Student: The target is a tail assembly chaperone from Bifidobacteriaceae: MSTPKQPQDHKPKKGPRTVTVQDVTVTVDPDVFDDLDVLEMLYRIQSADEDGGDDSDALAIVPFLMRILGPSYKPAKDALRDPDTGRIPLEKVGAFLGDLMGKLAPNS

The starting binder is this nanobody: DVQLVESGGGLVQAGGSLGLSCAASGTSSGFNRVGWYRQAPGKQREMVATSFSDGSTNYADSAKGRFTISRDNAKNTVYLQMNSLKPEDTAVYYCNYREQTGLLRSENYWGQGTQVTVSS

In silico complex, binder last:
């Protein structure tokens, strides 16, 4: 008597993953996070988010986005740009990152 | 303070339908993400459906084609319509509200949960 077990193991996919965030298709290679420079950027951004944090540490968002978005960096900026002011508000960048991480790690 | 109250759970036969709702109060304006998660006994909590700040939606593979997330902003309420229910959908269903408060920081709120039981 056979009892087939079909464990649906949702192991993370290896290699680059592609998701769509706010009409921008983004491909993220998870190996970009295995990088001390990227971890340092994350540390600085998180420190700037804290109450009393140093606003100059928020500037690390720029090299961080360039690194994780790669070719999608310019399309992402264009999608986030306010058509009336021409600016890219940091509040919109935060929402974009939140949605991106939520799509990459839905069970976190 | 943010408060989330789920309702609509209950007992239903396999193949049936249920509609869940989650009434939210104390939510701030701005970018938010809402979703439904479920947890069966002895299992980890898993995402079922998410509505993102841009209005896009994402579904677990087990829910695609059967479940639909929607919102009514005027009532500050999020819904999950569940059709073609199966015994494996039996779980406590939780409403989740997540508010992005910084570049990497978010606040995460959960409801009390509502039991859904699907009998064969």
């Amino acid at each position: 008597m056979s009892t087939p077990k079909q464990p649906q193991d949702h192991k993370p996919k290896k290699g680059p993953r592609t998701v769509t965030v706010q009409d921008v298709t983004v491909t993220v290679d998870p190996d970009v996070f295995d990088d001390l420079d990227v971890l340092e950027m994350l540390y600085r951004i998180q420190s700037a988010d804290e109450d009393g944090g140093d606003d100059s540490d928020a500037l690390a968002i720029v090299p961080f986005l360039m690194r994780i978005l790669g070719p999608s960096y310019k399309p992402a900026k264009d999608a986030l740009r306010d058509p009336d002011t021409g600016r890219i508000p940091l509040e919109k960048v935060g929402a974009f990152l939140g949605d991106l991480m939520g799509k990459l790690a839905p069970n976190s | 303070d943010v408060q989330l109250v789920e309702s609509g759970g209950g007992l239903v036969q396999a193949g049936g339908s249920l509609g869940l709702s989650c009434a939210a109060s104390g939510t701030s304006s701005g970018f938010n993400r809402v979703g439904w998660y479920r947890q069966a006994p002895g299992k980890q909590r898993e995402m079922v459906a998410t509505s993102f700040s841009d209005g896009s939606t994402n579904y677990a593979d087990s829910a695609k084609g059967r479940f639909t997330i929607s919102r009514d902003n005027a009532k500050n309420t999020v819904y999950l319509q569940m059709n073609s229910l199966k015994p494996e959908d039996t779980a406590v269903y939780y409403c989740n509200y997540r508010e992005q408060t910084g570049l990497l920081r978010s606040e995460n709120y959960w409801g009390q949960g509502t039991q859904v039981t699907v009998s064969s």

How does it sit?

Tutor: All structures and effects here are computed, with the predicted interface judged in place of any measurement. Numbering runs sequentially along each chain. The binder's CDR3 rests Leu103 and Leu104 on a hydrophobic patch around target Ile45. Its CDR1 and CDR2 follow the target helix from Glu91 to Lys103, while framework Tyr37 and Met47 hold the target's C-terminal tail.

Student: Is Q100Y/L104F, in CDR3, worth it?

Tutor: Not for binding; no change is expected. Binder Tyr100 trades target Gly94 for Ala95, Gly98 and a hydrogen bond to Asp99. Binder Phe104 reaches target Phe64 and Leu97 but loses Gln46 and the backbone hydrogen bond to Asp49. Gains and losses may cancel, so neither mutation stays.

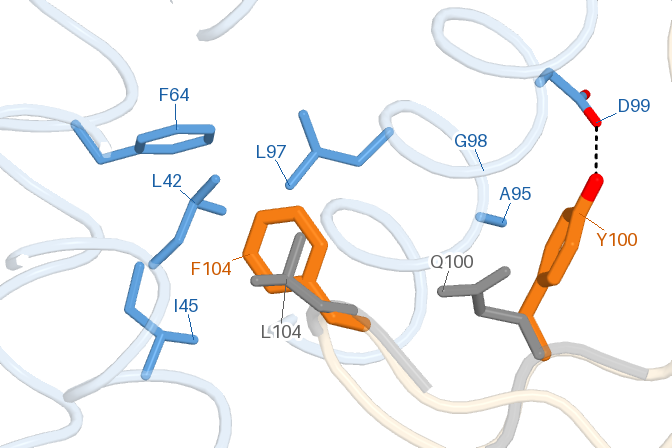
Q100Y/L104F near target Ile45, Phe64 and Asp99, with old side chains gray, new ones orange and target residues blue. Dashes in these pictures mark polar contacts in a single prediction; the description keeps to bonds found in a majority of the models.

Student: Is R105Y, in the same loop, a gain or a loss?

Tutor: A predicted loss. Binder Arg105 lies against target Asp49, and the mutant has no reliable pose. Positive charge plausibly suits that acidic stretch better than a neutral ring.

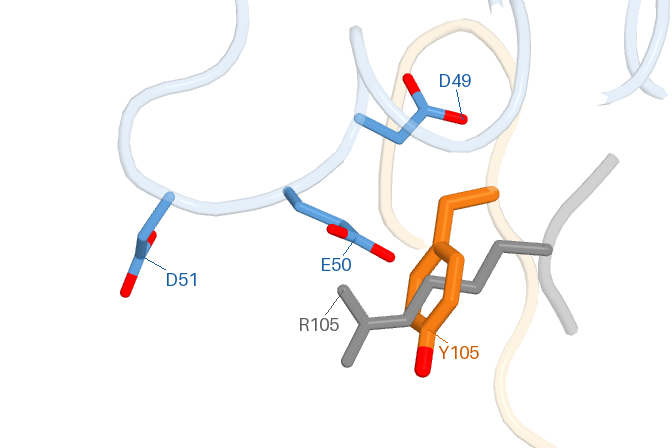
R105Y beside target Asp49, Glu50 and Asp51.

Student: Should L103I enhance or reduce affinity?

Tutor: It is expected to reduce it. Binder Leu103 nestles against target Ile45, Ile61 and Val93, its backbone bonding to Asp49. Isoleucine leaves the placement uncertain. It is equally hydrophobic but branches nearer the backbone, so shape probably matters.

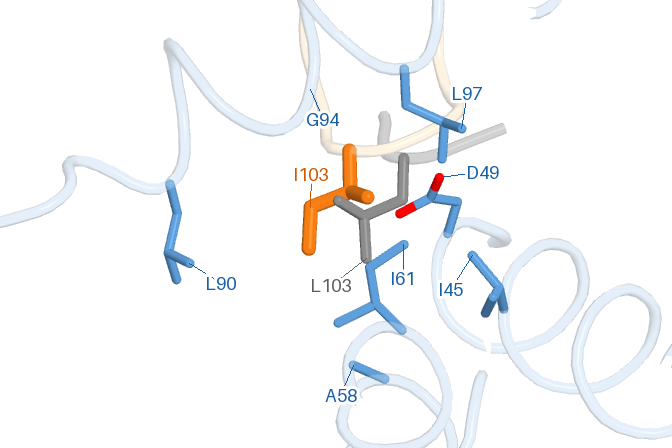
L103I among target Ile45, Asp49 and Ile61.

Student: Is N58Q, in CDR2, an upgrade?

Tutor: Yes, a predicted upgrade. Binder Asn58 has no lasting contact, whereas glutamine hydrogen-bonds to the backbone of target Lys103. The extra methylene apparently brings the amide within reach. This mutant becomes the working design.

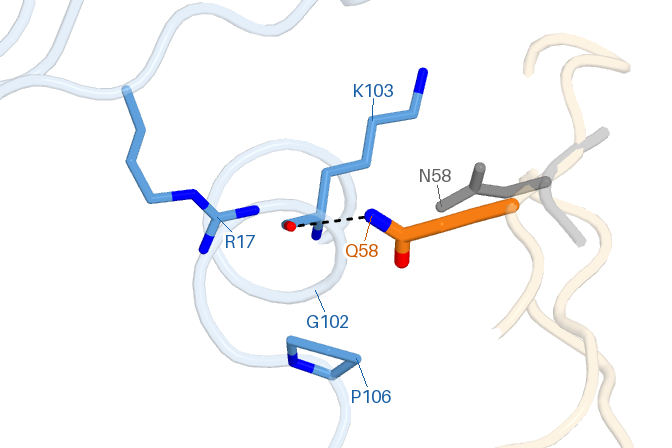
N58Q near target Gly102, Lys103 and Pro106.

Student: Is L104E an improvement or a regression?

Tutor: A predicted regression. Binder Leu104 covers target Leu42, Ile45 and Gln46 and makes a backbone bond to Asp49; glutamate meets only Ala58. The binder shifts, and its Phe31 leaves the target helix. A carboxylate likely fits poorly on a greasy patch beside an aspartate.

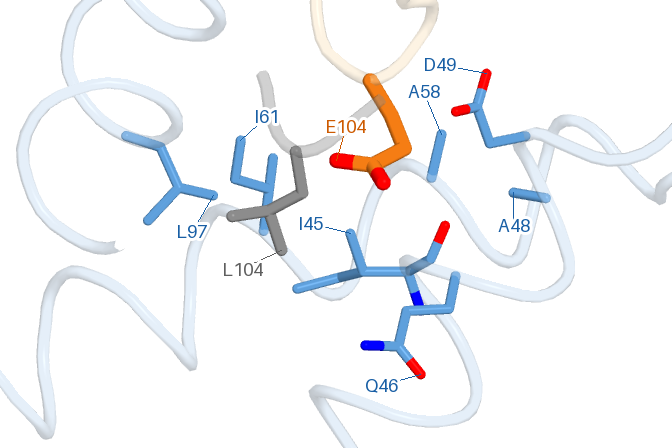
L104E near target Ile45, Asp49 and Ala58, with the old binder laid onto the new pose.

Student: Is G102L/L104I worth making?

Tutor: Probably not; binding is predicted to fall steeply. Binder Gly102 only grazes target Asp49 and Gly94, and the mutant finds no convincing pose. The loop may need glycine's flexibility, or Ile104 may fit the Ile45 patch badly; the pair can't separate these.

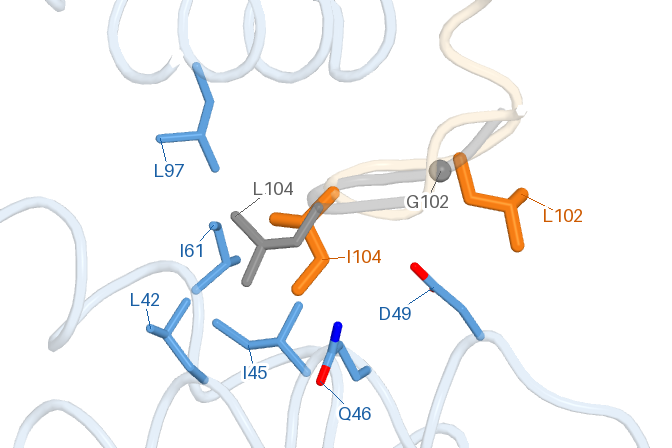
G102L/L104I near target Leu42, Ile45 and Asp49.

Student: Would you call F52W, in CDR2, a gain or a loss?

Tutor: A large loss, as modelled. Binder Phe52 lies over target Asp99, Gly102 and Lys103, and tryptophan yields no dependable pose. The target's glycine lets a ring sit close to the helix, perhaps with no room for a bigger one.

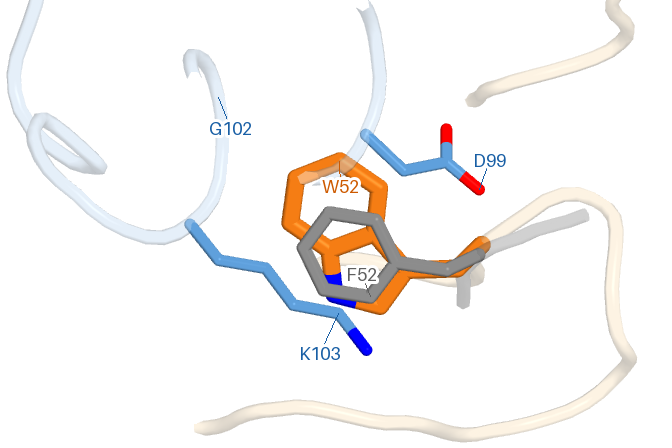
F52W against target Asp99, Gly102 and Lys103.

Student: Is R98Y/L103I affinity-enhancing or affinity-reducing?

Tutor: It is expected to be strongly reducing. Binder Arg98 bonds to the backbone of target Ser108, while tyrosine merely brushes Gly98. Binder Ile103 leaves the Ile45 patch for target Leu90, the pose moves, and binder Phe31 loses its hold. L103I already hurts alone, so the tyrosine's share is unclear.

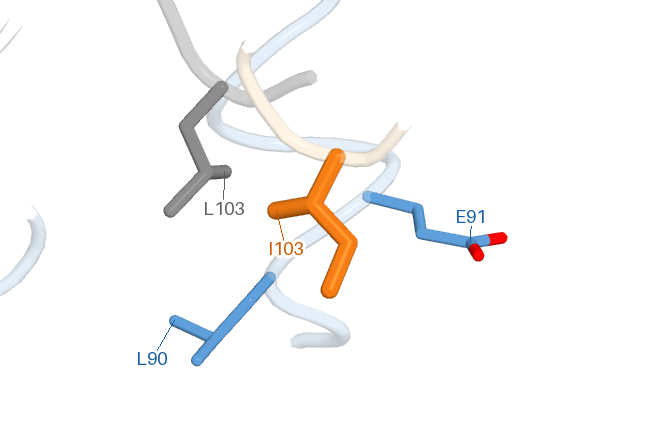
L103I near target Leu90 and Glu91, with the old binder laid onto the new pose.

Student: Does S53L/D54S upgrade the working design?

Tutor: No, it's a major predicted downgrade. Binder Ser53 hydrogen-bonds to target Asp99. Binder Asp54, though near that like charge, bonds to the backbone of target Gln22 and forms a salt bridge with Lys103. The mutant cannot be placed confidently, plausibly because this polar network is stripped away.

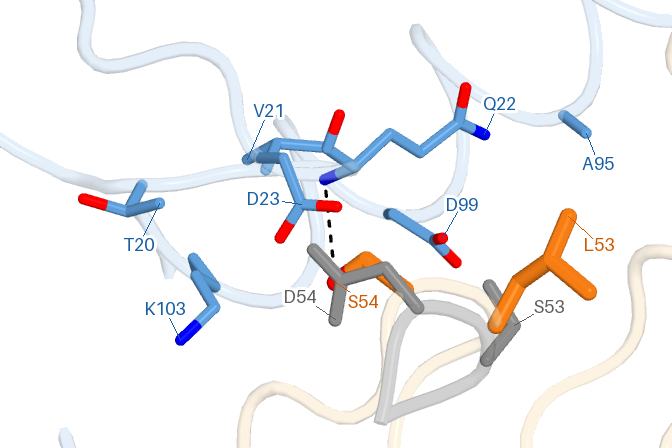
S53L/D54S near target Gln22, Asp99 and Lys103.

Student: Does L103H improve or regress?

Tutor: It is predicted to regress. Binder His103 keeps target Ile45 and Ile61 and adds a hydrogen bond to Asp49, but loses Val93. Binder Phe31 and Gln100 also shed contacts. The new bond seemingly cannot replace leucine's nonpolar fit.

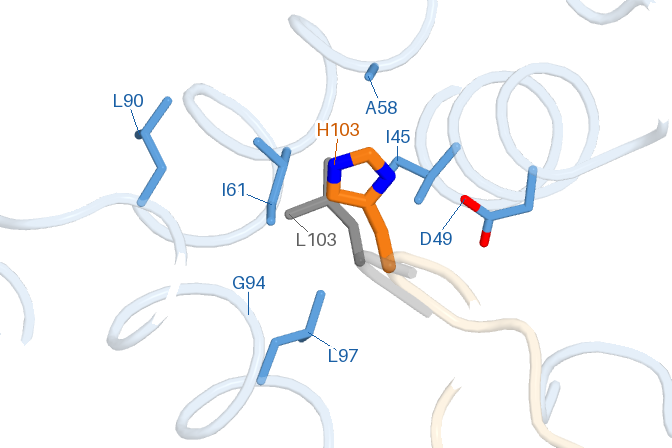
L103H among target Ile45, Asp49 and Ile61.

Student: I'm thinking about F31Y/S53T. Worth it?

Tutor: Probably, yes; a gain in binding is predicted. In CDR1, Tyr31 covers target Glu91, Lys92 and Ala95, as phenylalanine does. Binder Thr53 keeps serine's hydrogen bond to target Asp99, adding packing and a backbone bond there. The visible change is at threonine, but either mutation could contribute. Both join the working design.

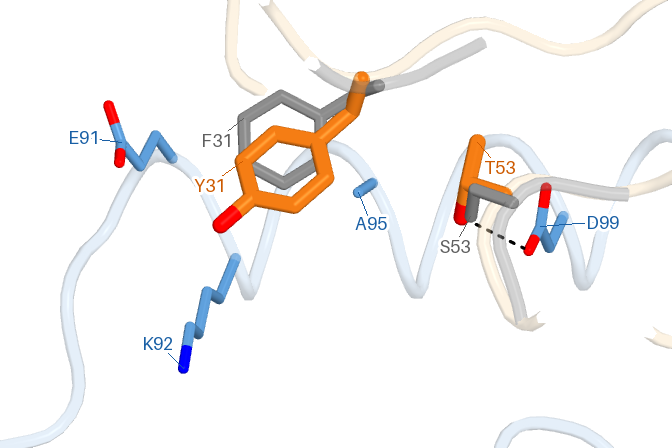
F31Y/S53T along target Glu91, Lys92, Ala95 and Asp99.

Student: Is S28K/R33I, in CDR1, a gain or a loss?

Tutor: A wash, by prediction. Binder position 28 stays off the target either way. Binder Ile33 packs against target Gly98 where arginine bonds to its backbone. Binder Leu103 picks up target Leu90, but binder Tyr37 and Leu104 lose hydrogen bonds. Neither mutation is kept.

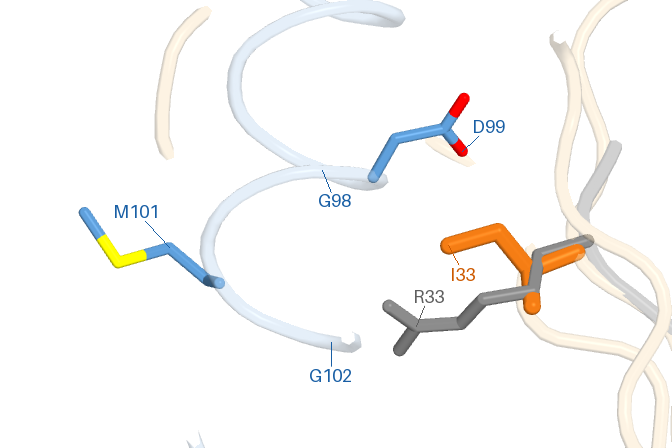
R33I near target Gly98 and Asp99.

Student: Should Y31K/R33I raise or lower affinity?

Tutor: It is expected to do neither. Binder Ile33 again rests on target Gly98, while Lys31 gives up tyrosine's packing on the helix. The contacts don't explain why that costs nothing overall. The working design stands.

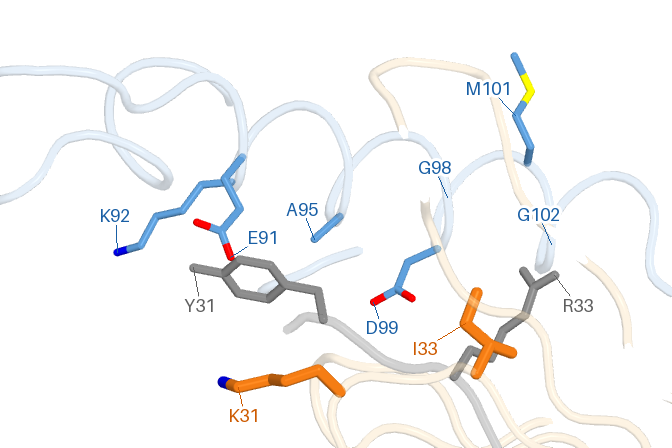
Y31K/R33I near target Glu91, Ala95 and Gly98.

Student: Is N32Y an upgrade?

Tutor: Yes, in the prediction. Neither asparagine nor tyrosine at this CDR1 position steadily touches the target, but neighbouring Arg33 gains packing on target Gly98. The effect may be indirect, through the loop's shape. The working design takes Tyr32.

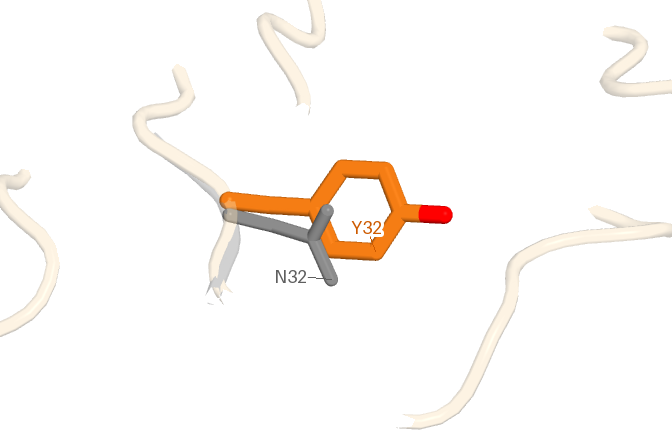
N32Y, with no target residue close enough to be drawn.

Student: Is R33I alone an improvement or a regression?

Tutor: Neither; it is modelled on par. Isoleucine keeps target Gly98 but drops arginine's hydrogen bond and its Asp99 contact. Binder Asp54 gains a salt bridge to target Lys103, while binder Tyr37 and Gln100 lose backbone bonds. Arg33 stays, though it appears replaceable.

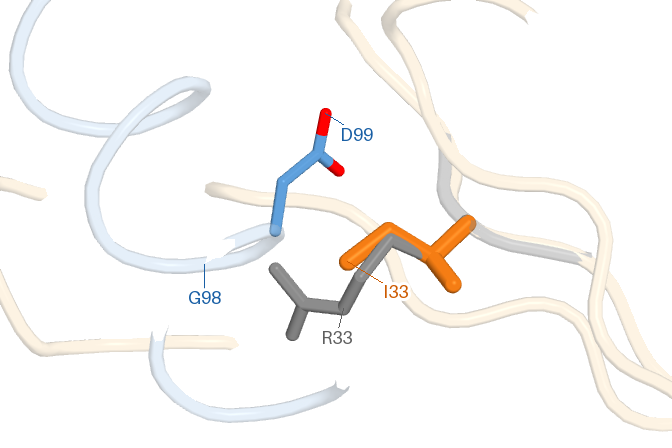
R33I beside target Gly98 and Asp99.

Student: Is reverting with Y31F worthwhile?

Tutor: Probably not; predicted binding drops sharply. Binder Phe31 loses tyrosine's packing on target Glu91, Lys92 and Ala95, and binder Arg33 packs no longer on Gly98, although the Asp54 salt bridge appears. Yet phenylalanine packs there in the starting design, and lysine is tolerated alongside R33I. The preference may depend on neighbours such as Tyr32; the contacts don't settle it.

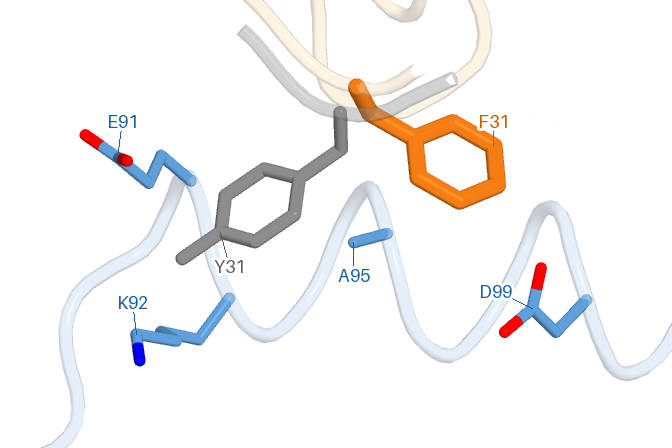
Y31F near target Glu91, Lys92 and Ala95.

Student: Is L104M a gain or a loss?

Tutor: Seemingly neither, as computed. Binder Met104 keeps target Ile45 and the backbone bond to Asp49, exchanging Leu42 and Gln46 for Leu97. A flexible nonpolar chain apparently serves about as well, and leucine remains.

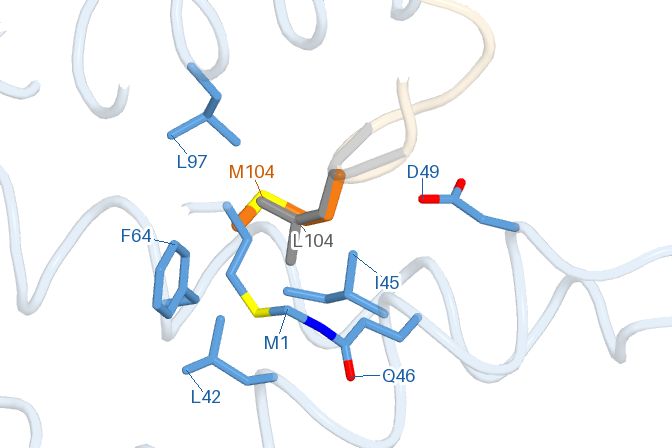
L104M near target Ile45, Asp49 and Leu97.

Student: Would S29P/R98A enhance or reduce affinity?

Tutor: It is expected to reduce it. Binder position 29 makes no stable contact before or after. Binder Ala98 loses arginine's bond to target Ser108, and binder Tyr37 loses its bond to Pro106. A looser grip on the tail is a likely cause, though proline could also disturb CDR1.

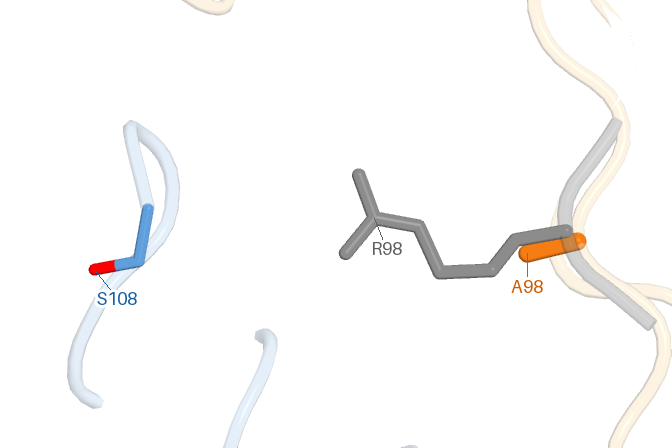
R98A near target Ser108.

Student: Which design comes out best?

Tutor: The one carrying F31Y/N32Y/S53T/N58Q, predicted to bind far better than the start, with a confidently modelled interface: DVQLVESGGGLVQAGGSLGLSCAASGTSSGYYRVGWYRQAPGKQREMVATSFTDGSTQYADSAKGRFTISRDNAKNTVYLQMNSLKPEDTAVYYCNYREQTGLLRSENYWGQGTQVTVSS

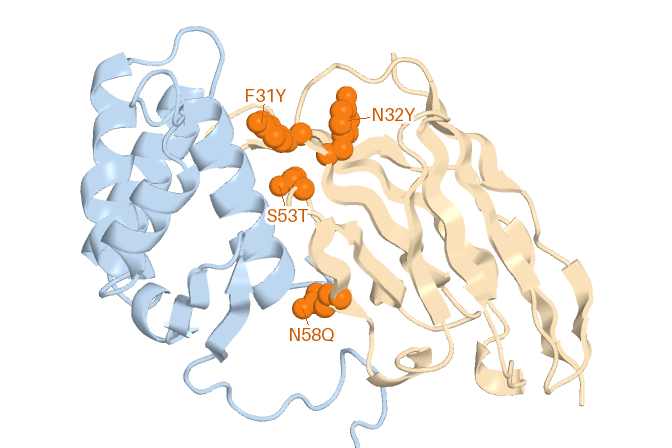
The final complex, with the target pale blue, the binder pale orange and side chains differing from the start as orange spheres.

Student: What does this target want from a binder?

Tutor: On the patch around target Ile45, the predictions favor nonpolar CDR3 side chains, with backbone bonds to Asp49. Binder position 103 prefers leucine to isoleucine or histidine. Position 104 is more forgiving, accepting methionine, or phenylalanine alongside Q100Y, but not glutamate. Arginine suits binder position 105, beside the target's acidic loop.

Along the target helix, they favor the binder's Tyr31 with Tyr32 beside it, a ring no larger than Phe52, and polar Thr53, Asp54 and Gln58 around target Asp99 and Lys103. At the target's tail, they favor keeping binder Arg98, with Tyr37 and Met47 alongside. Replacing binder Arg98, Gly102 or Asp54 looks risky, though each changes only in paired mutations. Above all, the predictions discourage disturbing the hydrophobic fit, even in exchange for an extra hydrogen bond.